Q: What is the target, and where does the binder sit?

A: The target is a DUF1499 domain-containing protein. An 86-residue minibinder covers a site formed by target helices, strands and nearby loops.

Q: Here is the target sequence: MSACAGTQVPPYGIREGELPPCADARTCLSSHPDEREVAQADVLEYDGTRREGRSALAAVIQGFPGARIVSSHRTYLRVEFTGSVFREGDEFYFQSETMVDEVEFYFPPQRNIIHVRAAARAGPIDRDRGRDRFRALQTLIREYQDRSGQSSLRL

And here is the starting binder: MIEITRRVERDPFGEEAERLNVTFRDEDGRVIGTATILHYKDNPDIWAVSFFLPGKPVRGMAGIVDSEEEAIRAAEEAARRFHRRR

Computed backbone of the complex, before any changes:
């Protein structure tokens, strides 16, 4: 059963109003808790309205090297990422790689969070790469909103 | 040499943004880097910047700055810094 190694495309999308948890922690990272109430990744957080959160994420994603937006809706975004993220000083650097991670973002109603789900296009996901990318995205969202004055409304 | 093109476009959620595409060249005319700069009317004090370095492997940077001039300057400085390391 070695069908389609490296070409397998997992199902994507919102099911019953949420991003599904990972069935197997080796195959994906999800911010939704599993049966043991354990999430494989943290949610992203934003300030202000959901529209403002969408704008922050969009700005950060479109300025994120190696990111390609492949599907978008009012509350949902799917992005293909190539490459690794690392930090040098106050800057994030990206380096291209052959692996592609598919990452989904979902904005639930009435909460200032973004649920995330990441899976490698083929094989198990590199969990450190996935979590480092989420950490970088969170930092950039926070910087985007702090400079815009949106976060000052919460003091 | 710095080449800039600009256009207004819609982001993936339908919001309007201005996109600048910038190309940096060395003294010999070779491309040493490119950048994308995004600016939203709804967040007028912020510019989101990304930058790509040609080469193997392809590398890039991302950052948030508070003026268009700083976005361009930061991207150019990064391009030249990485170019000198090669």
């Amino acid at each position: 059963m070695s069908a389609c190694a490296g070409t397998q495309v997992p199902p994507y999308g919102i099911r019953e109003g949420e991003l599904p948890p990972c069935a197997d922690a080796r195959t994906c990272l999800s911010s939704h808790p599993d049966e043991r109430e354990v999430a494989q990744a943290d949610v992203l957080e934003y300030d202000g309205t959901r529209r403002e959160g969408r704008s922050a994420l969009a700005a950060v994603i479109q300025g994120f090297p190696g990111a390609r937006i492949v599907s978008s809706h009012r509350t949902y975004l799917r992005v293909e990422f190539t490459g690794s993220v690392f930090r040098e000083g106050d800057e994030f650097y990206f380096q291209s790689e052959t692996m592609v991670d598919e990452v989904e973002f979902y904005f639930p109603p009435q909460r200032n969070i973004i649920h995330v789900r990441a899976a490698a296009r083929a094989g198990p996901i590199d969990r450190d790469r996935g979590r480092d990318r989420f950490r970088a995205l969170q930092t950039l969202i926070r910087e985007y909103q702090d400079r815009s004055g949106q976060s000052s409304l919460r003091l | 040499m710095i080449e800039i093109t600009r256009r207004v476009e819609r982001d993936p959620f339908g919001e309007e943004a201005e996109r600048l595409n910038v190309t940096f060249r060395d003294e010999d005319g070779r491309v040493i880097g490119t950048a994308t700069i995004l600016h939203y009317k709804d967040n007028p004090d912020i510019w989101a910047v990304s930058f790509f370095l040609p080469g193997k492997p392809v590398r890039g940077m991302a950052g948030i700055v508070d003026s268009e001039e700083e976005a361009i300057r930061a991207a150019e400085e990064a391009a030249r810094r990485f170019h000198r390391r090669r």

How are mutations judged?

A: Structures and outcomes here all come from prediction, and no affinity is measured. Each design is compared with the parent, the best binder so far.

Q: What does M61E do in the binder's fifth strand?

A: It is predicted to be damaging. Binder Met61 rests against target Glu91 and Tyr93. Glutamate there may repel Glu91, though the mutant complex is too uncertain to confirm this.

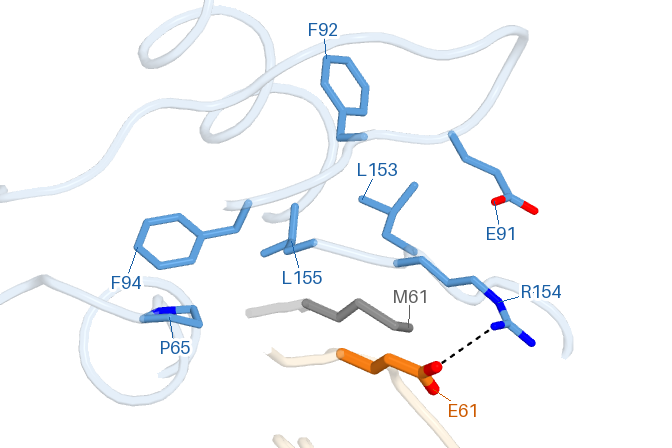
M61E with target Glu91, Phe92 and Phe94, showing the old side chain in gray, the new one in orange and target residues in blue. Here and below, any dashes link polar atoms that lie close in one sampled model; the discussion ignores those that don't recur across predictions.

Q: And E9M, in the first strand?

A: It is predicted to be tolerated, without gain, so the parent stays. Both side chains only graze target Gln62, which may be why the charge matters little.

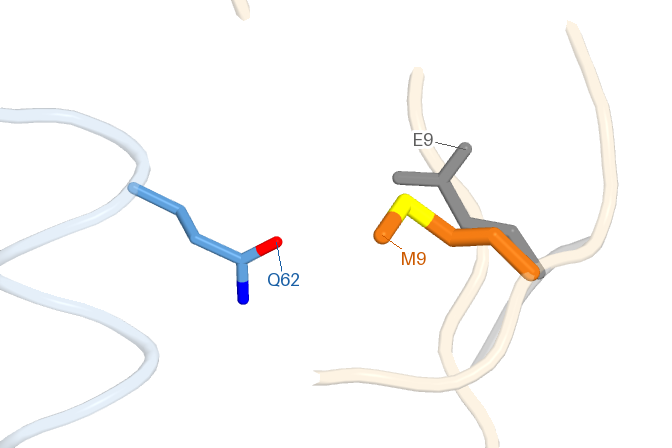
E9M beside target Gln62.

Q: What about M61F?

A: The prediction is neutral, and Met61 stays. Phenylalanine keeps the packing against target Tyr93 but not Glu91, and binder Val58 loses one hydrogen bond to target Ser96. Another hydrophobic side chain apparently serves about as well.

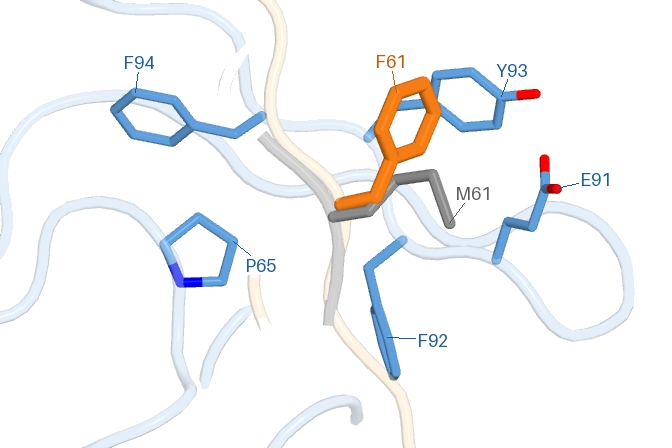
M61F with target Glu91, Tyr93 and Phe94.

Q: How does E15V fare in the second strand?

A: It comes out as damaging. Binder Glu15 forms a salt bridge with target Arg51, which valine cannot make. That loss is the likely cause, although the mutant cannot be placed reliably on the target.

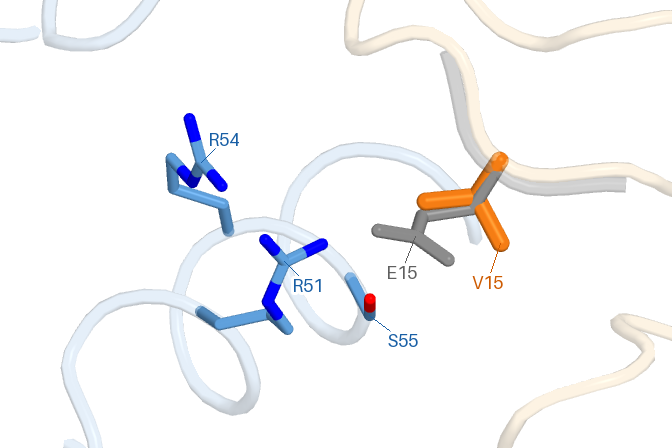
E15V with target Arg51, Arg54 and Ser55.

Q: What happens with the loop mutation I46E?

A: It is predicted to be severely damaging. Binder Ile46 lies against Tyr144, Arg147 and Ser148 on a target helix. No trustworthy arrangement emerges for the mutant, but partly burying a charge plausibly costs more than the nearby arginine repays.

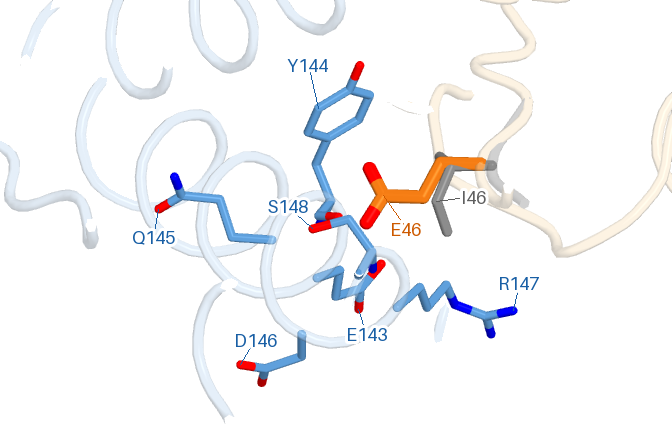
I46E laid onto the parent's pose, with target Tyr144, Arg147 and Ser148.

Q: And S50A, in the fourth strand?

A: This is predicted to be advantageous, and the design becomes the parent. Binder Ser50 contacts target Gly63, while alanine also meets target Pro65. A methyl group may suit this nonpolar spot better than a hydroxyl. Meanwhile, the hydrogen bond from binder Asn43 to target Tyr144 shifts to that residue's backbone.

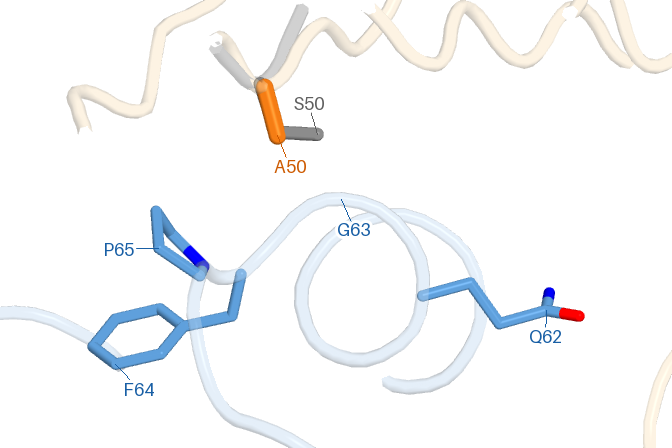
S50A with target Gly63 and Pro65.

Q: What does V65P do in the fifth strand?

A: The predicted damage is large. Binder Val65 only brushes target Ser151 and Leu153, and the mutant's placement is uncertain, so contacts explain little. Proline lacks a backbone amide hydrogen and may distort the strand.

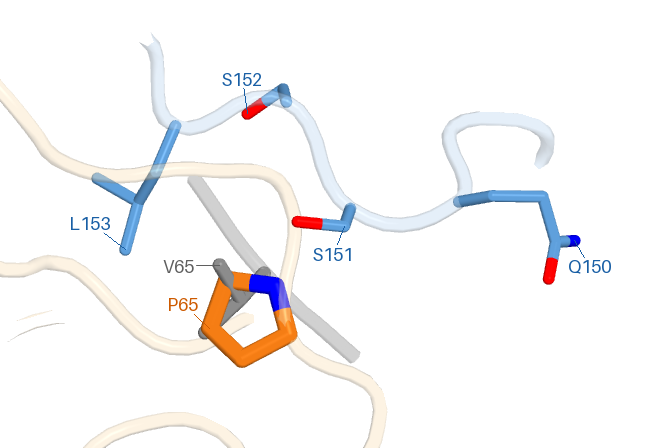
V65P laid onto the parent's pose, with target Ser151 and Leu153.

Q: What about N43Y, in a binder loop?

A: It is advantageous in the prediction and is carried forward. Binder Asn43 packs against target Tyr144 and bonds to its backbone, whereas tyrosine lies against target Glu52. The larger ring may help by reaching that other helix, even though binder Tyr40 loses its contact with target Ala59 and its hydrogen bond to target Gln62.

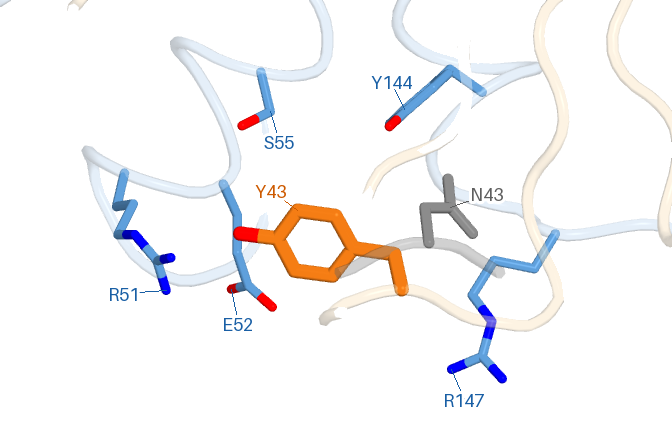
N43Y with target Glu52, Ser55 and Tyr144.

Q: How does G60R fare in the fifth strand?

A: It is predicted to be highly damaging. In the parent, binder Gly60 lightly touches target Pro65, Tyr93 and Phe94. Arginine contacts target Pro65 and Leu140 and bonds to the backbones of target Gly63 and Phe92, while binder Arg19 loses its hydrogen bond to target Gln62. New contacts need not mean a better fit: the bulk may force the interface to shift.

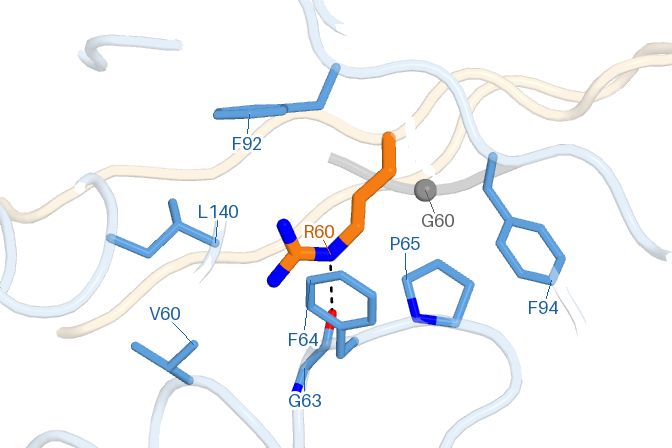
G60R with target Gly63, Pro65, Phe92 and Leu140.

Q: And I46V together with R59V?

A: The pair is predicted to be advantageous, and both enter the parent. Binder Val46 keeps isoleucine's contacts with target Tyr144 and Arg147 and regains Ser148. In the fifth strand, position 59 skims target Tyr93 and Phe94 before and after. Binder Ala48 also gains contact with target Ala59. Valine may fit the helix surface better or steady the strand, but neither mutation can be credited alone.

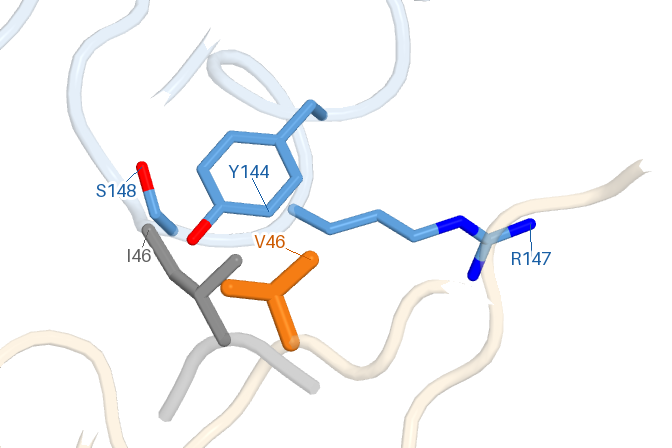
I46V with target Tyr144, Arg147 and Ser148.

Q: What happens with the loop mutation Y40T?

A: It comes out as strongly damaging. Binder Tyr40 leans on target Ser55, whereas threonine merely grazes target Tyr144. Binder Asp42 and Tyr43 gain hydrogen bonds to target Ser55 and the Glu52 backbone, respectively, but these apparently cannot replace the ring's packing.

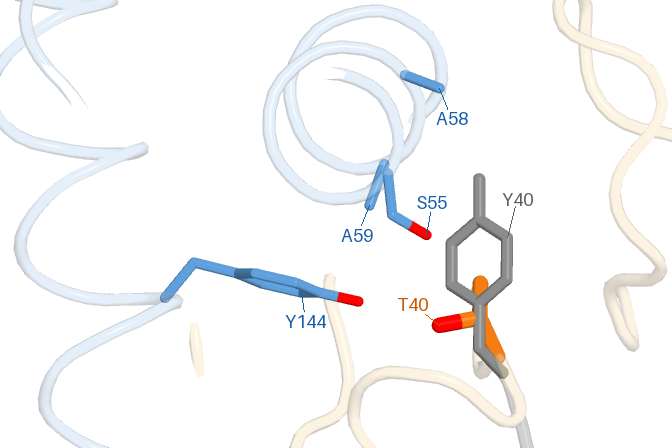
Y40T with target Ser55, Ala59 and Tyr144.

Q: What about F52W with M61T?

A: Together they are predicted to be tolerated, leaving the parent unchanged. In the fourth strand, tryptophan covers target Pro65 as phenylalanine does. Binder Thr61 trades packing against target Glu91 and Tyr93 for a hydrogen bond to the target's Phe92 backbone, and binder Val59 picks up target Gln95. Gains and losses may balance.

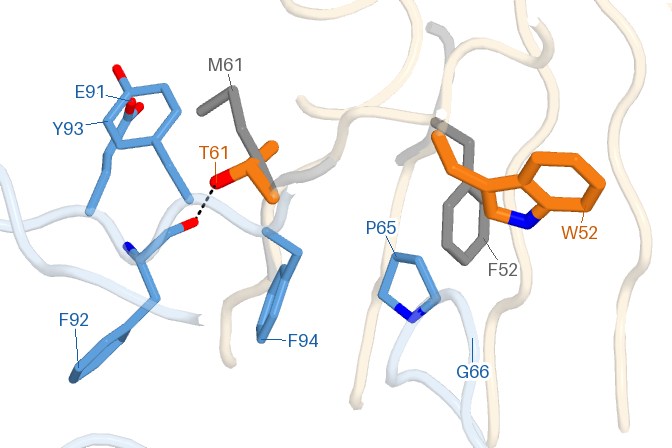
M61T and F52W with target Pro65, Glu91, Phe92 and Tyr93.

Q: And F52W alone?

A: It is also tolerated in the prediction, and is not kept. Here tryptophan has no consistent contact with target Pro65, suggesting that this contact is not decisive. By comparison, M61T also seems roughly neutral, at least alongside tryptophan.

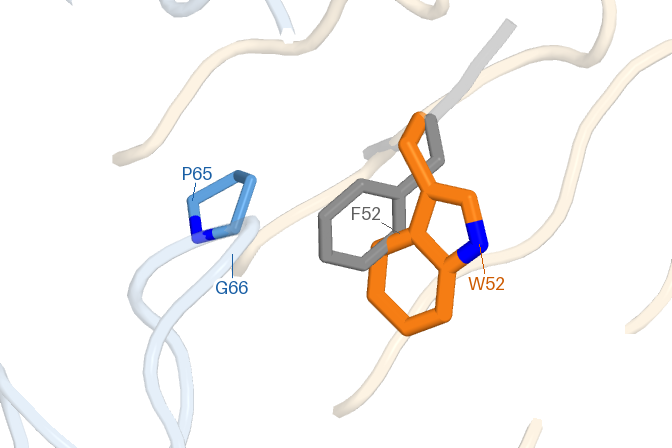
F52W with target Pro65 and Gly66.

Q: What does D66S do, in the loop after the fifth strand?

A: Its predicted effect is neutral, so the parent stands. Aspartate hardly meets target Arg147, while serine forms a hydrogen bond with it. Competition from water may leave that bond worth little.

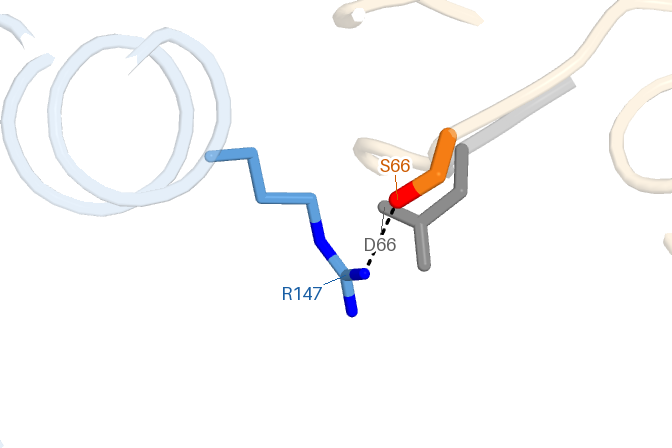
D66S beside target Arg147.

Q: How does T36E fare in the third strand?

A: It is predicted to be damaging. Threonine lightly touches target Gln62 and Gly63, and glutamate only Gln62. Binder Phe13 and Tyr43 gain contacts with target His73 and Gln150, respectively, so the contacts do not explain the decline.

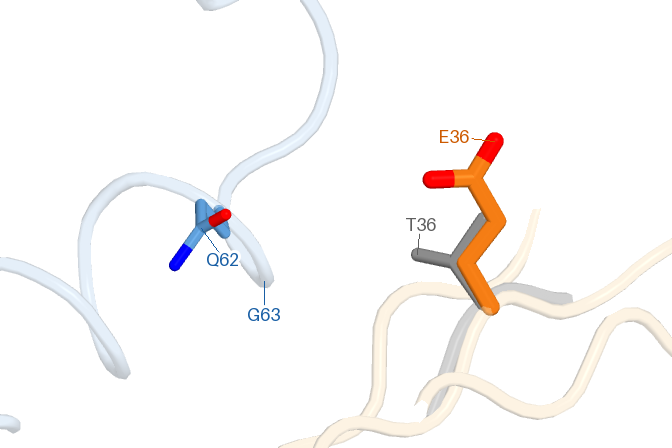
T36E with target Gln62 and Gly63.

Q: What about F52Y with P57V?

A: Severe damage is predicted. Binder Tyr52 still covers target Pro65, but loop residue Pro57 packs against target Gln95, and valine only skims target Phe94, Gln95 and Ser96. Losing proline's rigidity may loosen the loop, although the tyrosine hydroxyl could also be responsible.

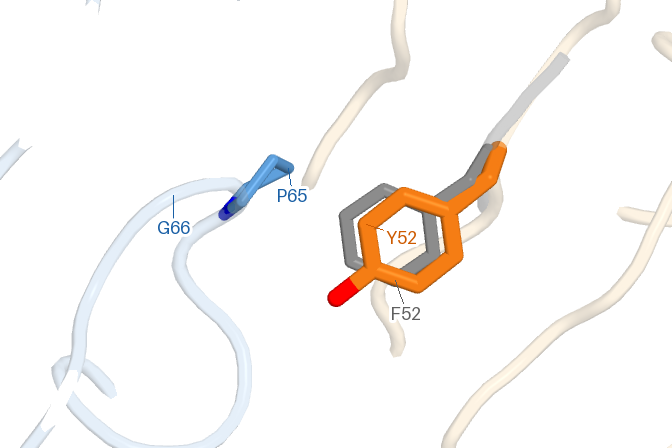
F52Y with target Pro65 and Gly66.

Q: And V59M with S67T?

A: The pair is predicted to be tolerated and is not carried forward. Methionine packs against target Phe86 and Gln95, where valine only brushes target Tyr93 and Phe94. Loop position 67 has no stable contact either way. Binder Thr36 and Ala48 gain hydrogen bonds to target Gln62, yet the additions bring no clear benefit.

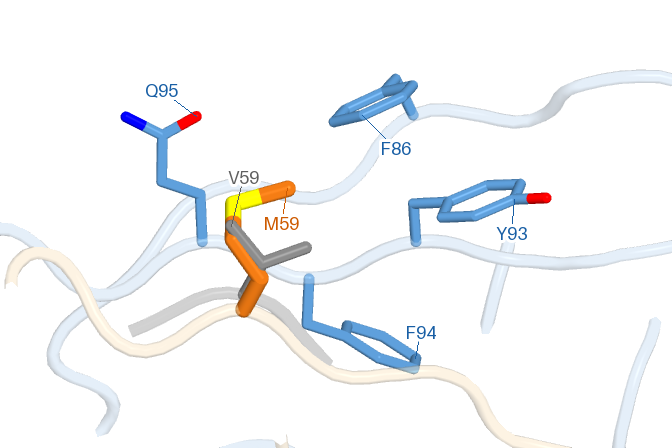
V59M with target Phe86, Tyr93, Phe94 and Gln95.

Q: Which design is best overall?

A: The one carrying N43Y, I46V, S50A and R59V. It is predicted to be far better than the starting binder, with a confidently modelled interface.

Its sequence is: MIEITRRVERDPFGEEAERLNVTFRDEDGRVIGTATILHYKDYPDVWAVAFFLPGKPVVGMAGIVDSEEEAIRAAEEAARRFHRRR

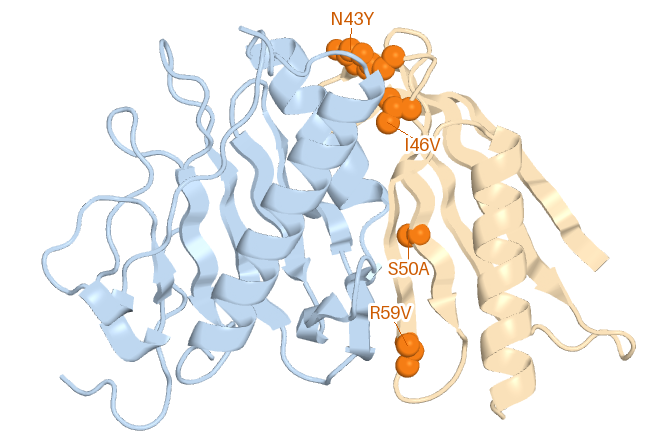
The whole final complex, with the target pale blue, the binder pale orange and the side chains that differ from the start as orange spheres.

Q: What does this target want from a binder?

A: The predictions favor close packing against its helices, flanked by salt bridges. Binder Glu15 and Asp42 pair with target Arg51, and binder Arg81 with target Glu91. Binder Pro12 and Phe13 sit against target Ala58 and Leu77, binder Ile64 against target Tyr144 and Arg147, and the backbones of binder Val58 and Gly60 pair with target Ser96 and Phe94. Of these binder residues, only Glu15 and Gly60 are probed by mutation.

The favored binder side chains are an acid at 15, tyrosines at 40 and 43, a branched hydrophobic group at 46, alanine at 50 and glycine at 60. Position 61 accepts several uncharged residues. The predictions disfavor glutamate at 36, 46 or 61, arginine at 60, proline at 65, and F52Y combined with P57V. Extra hydrogen bonds alone do not reliably improve predicted binding, so the side chain's fit to its spot appears to matter more.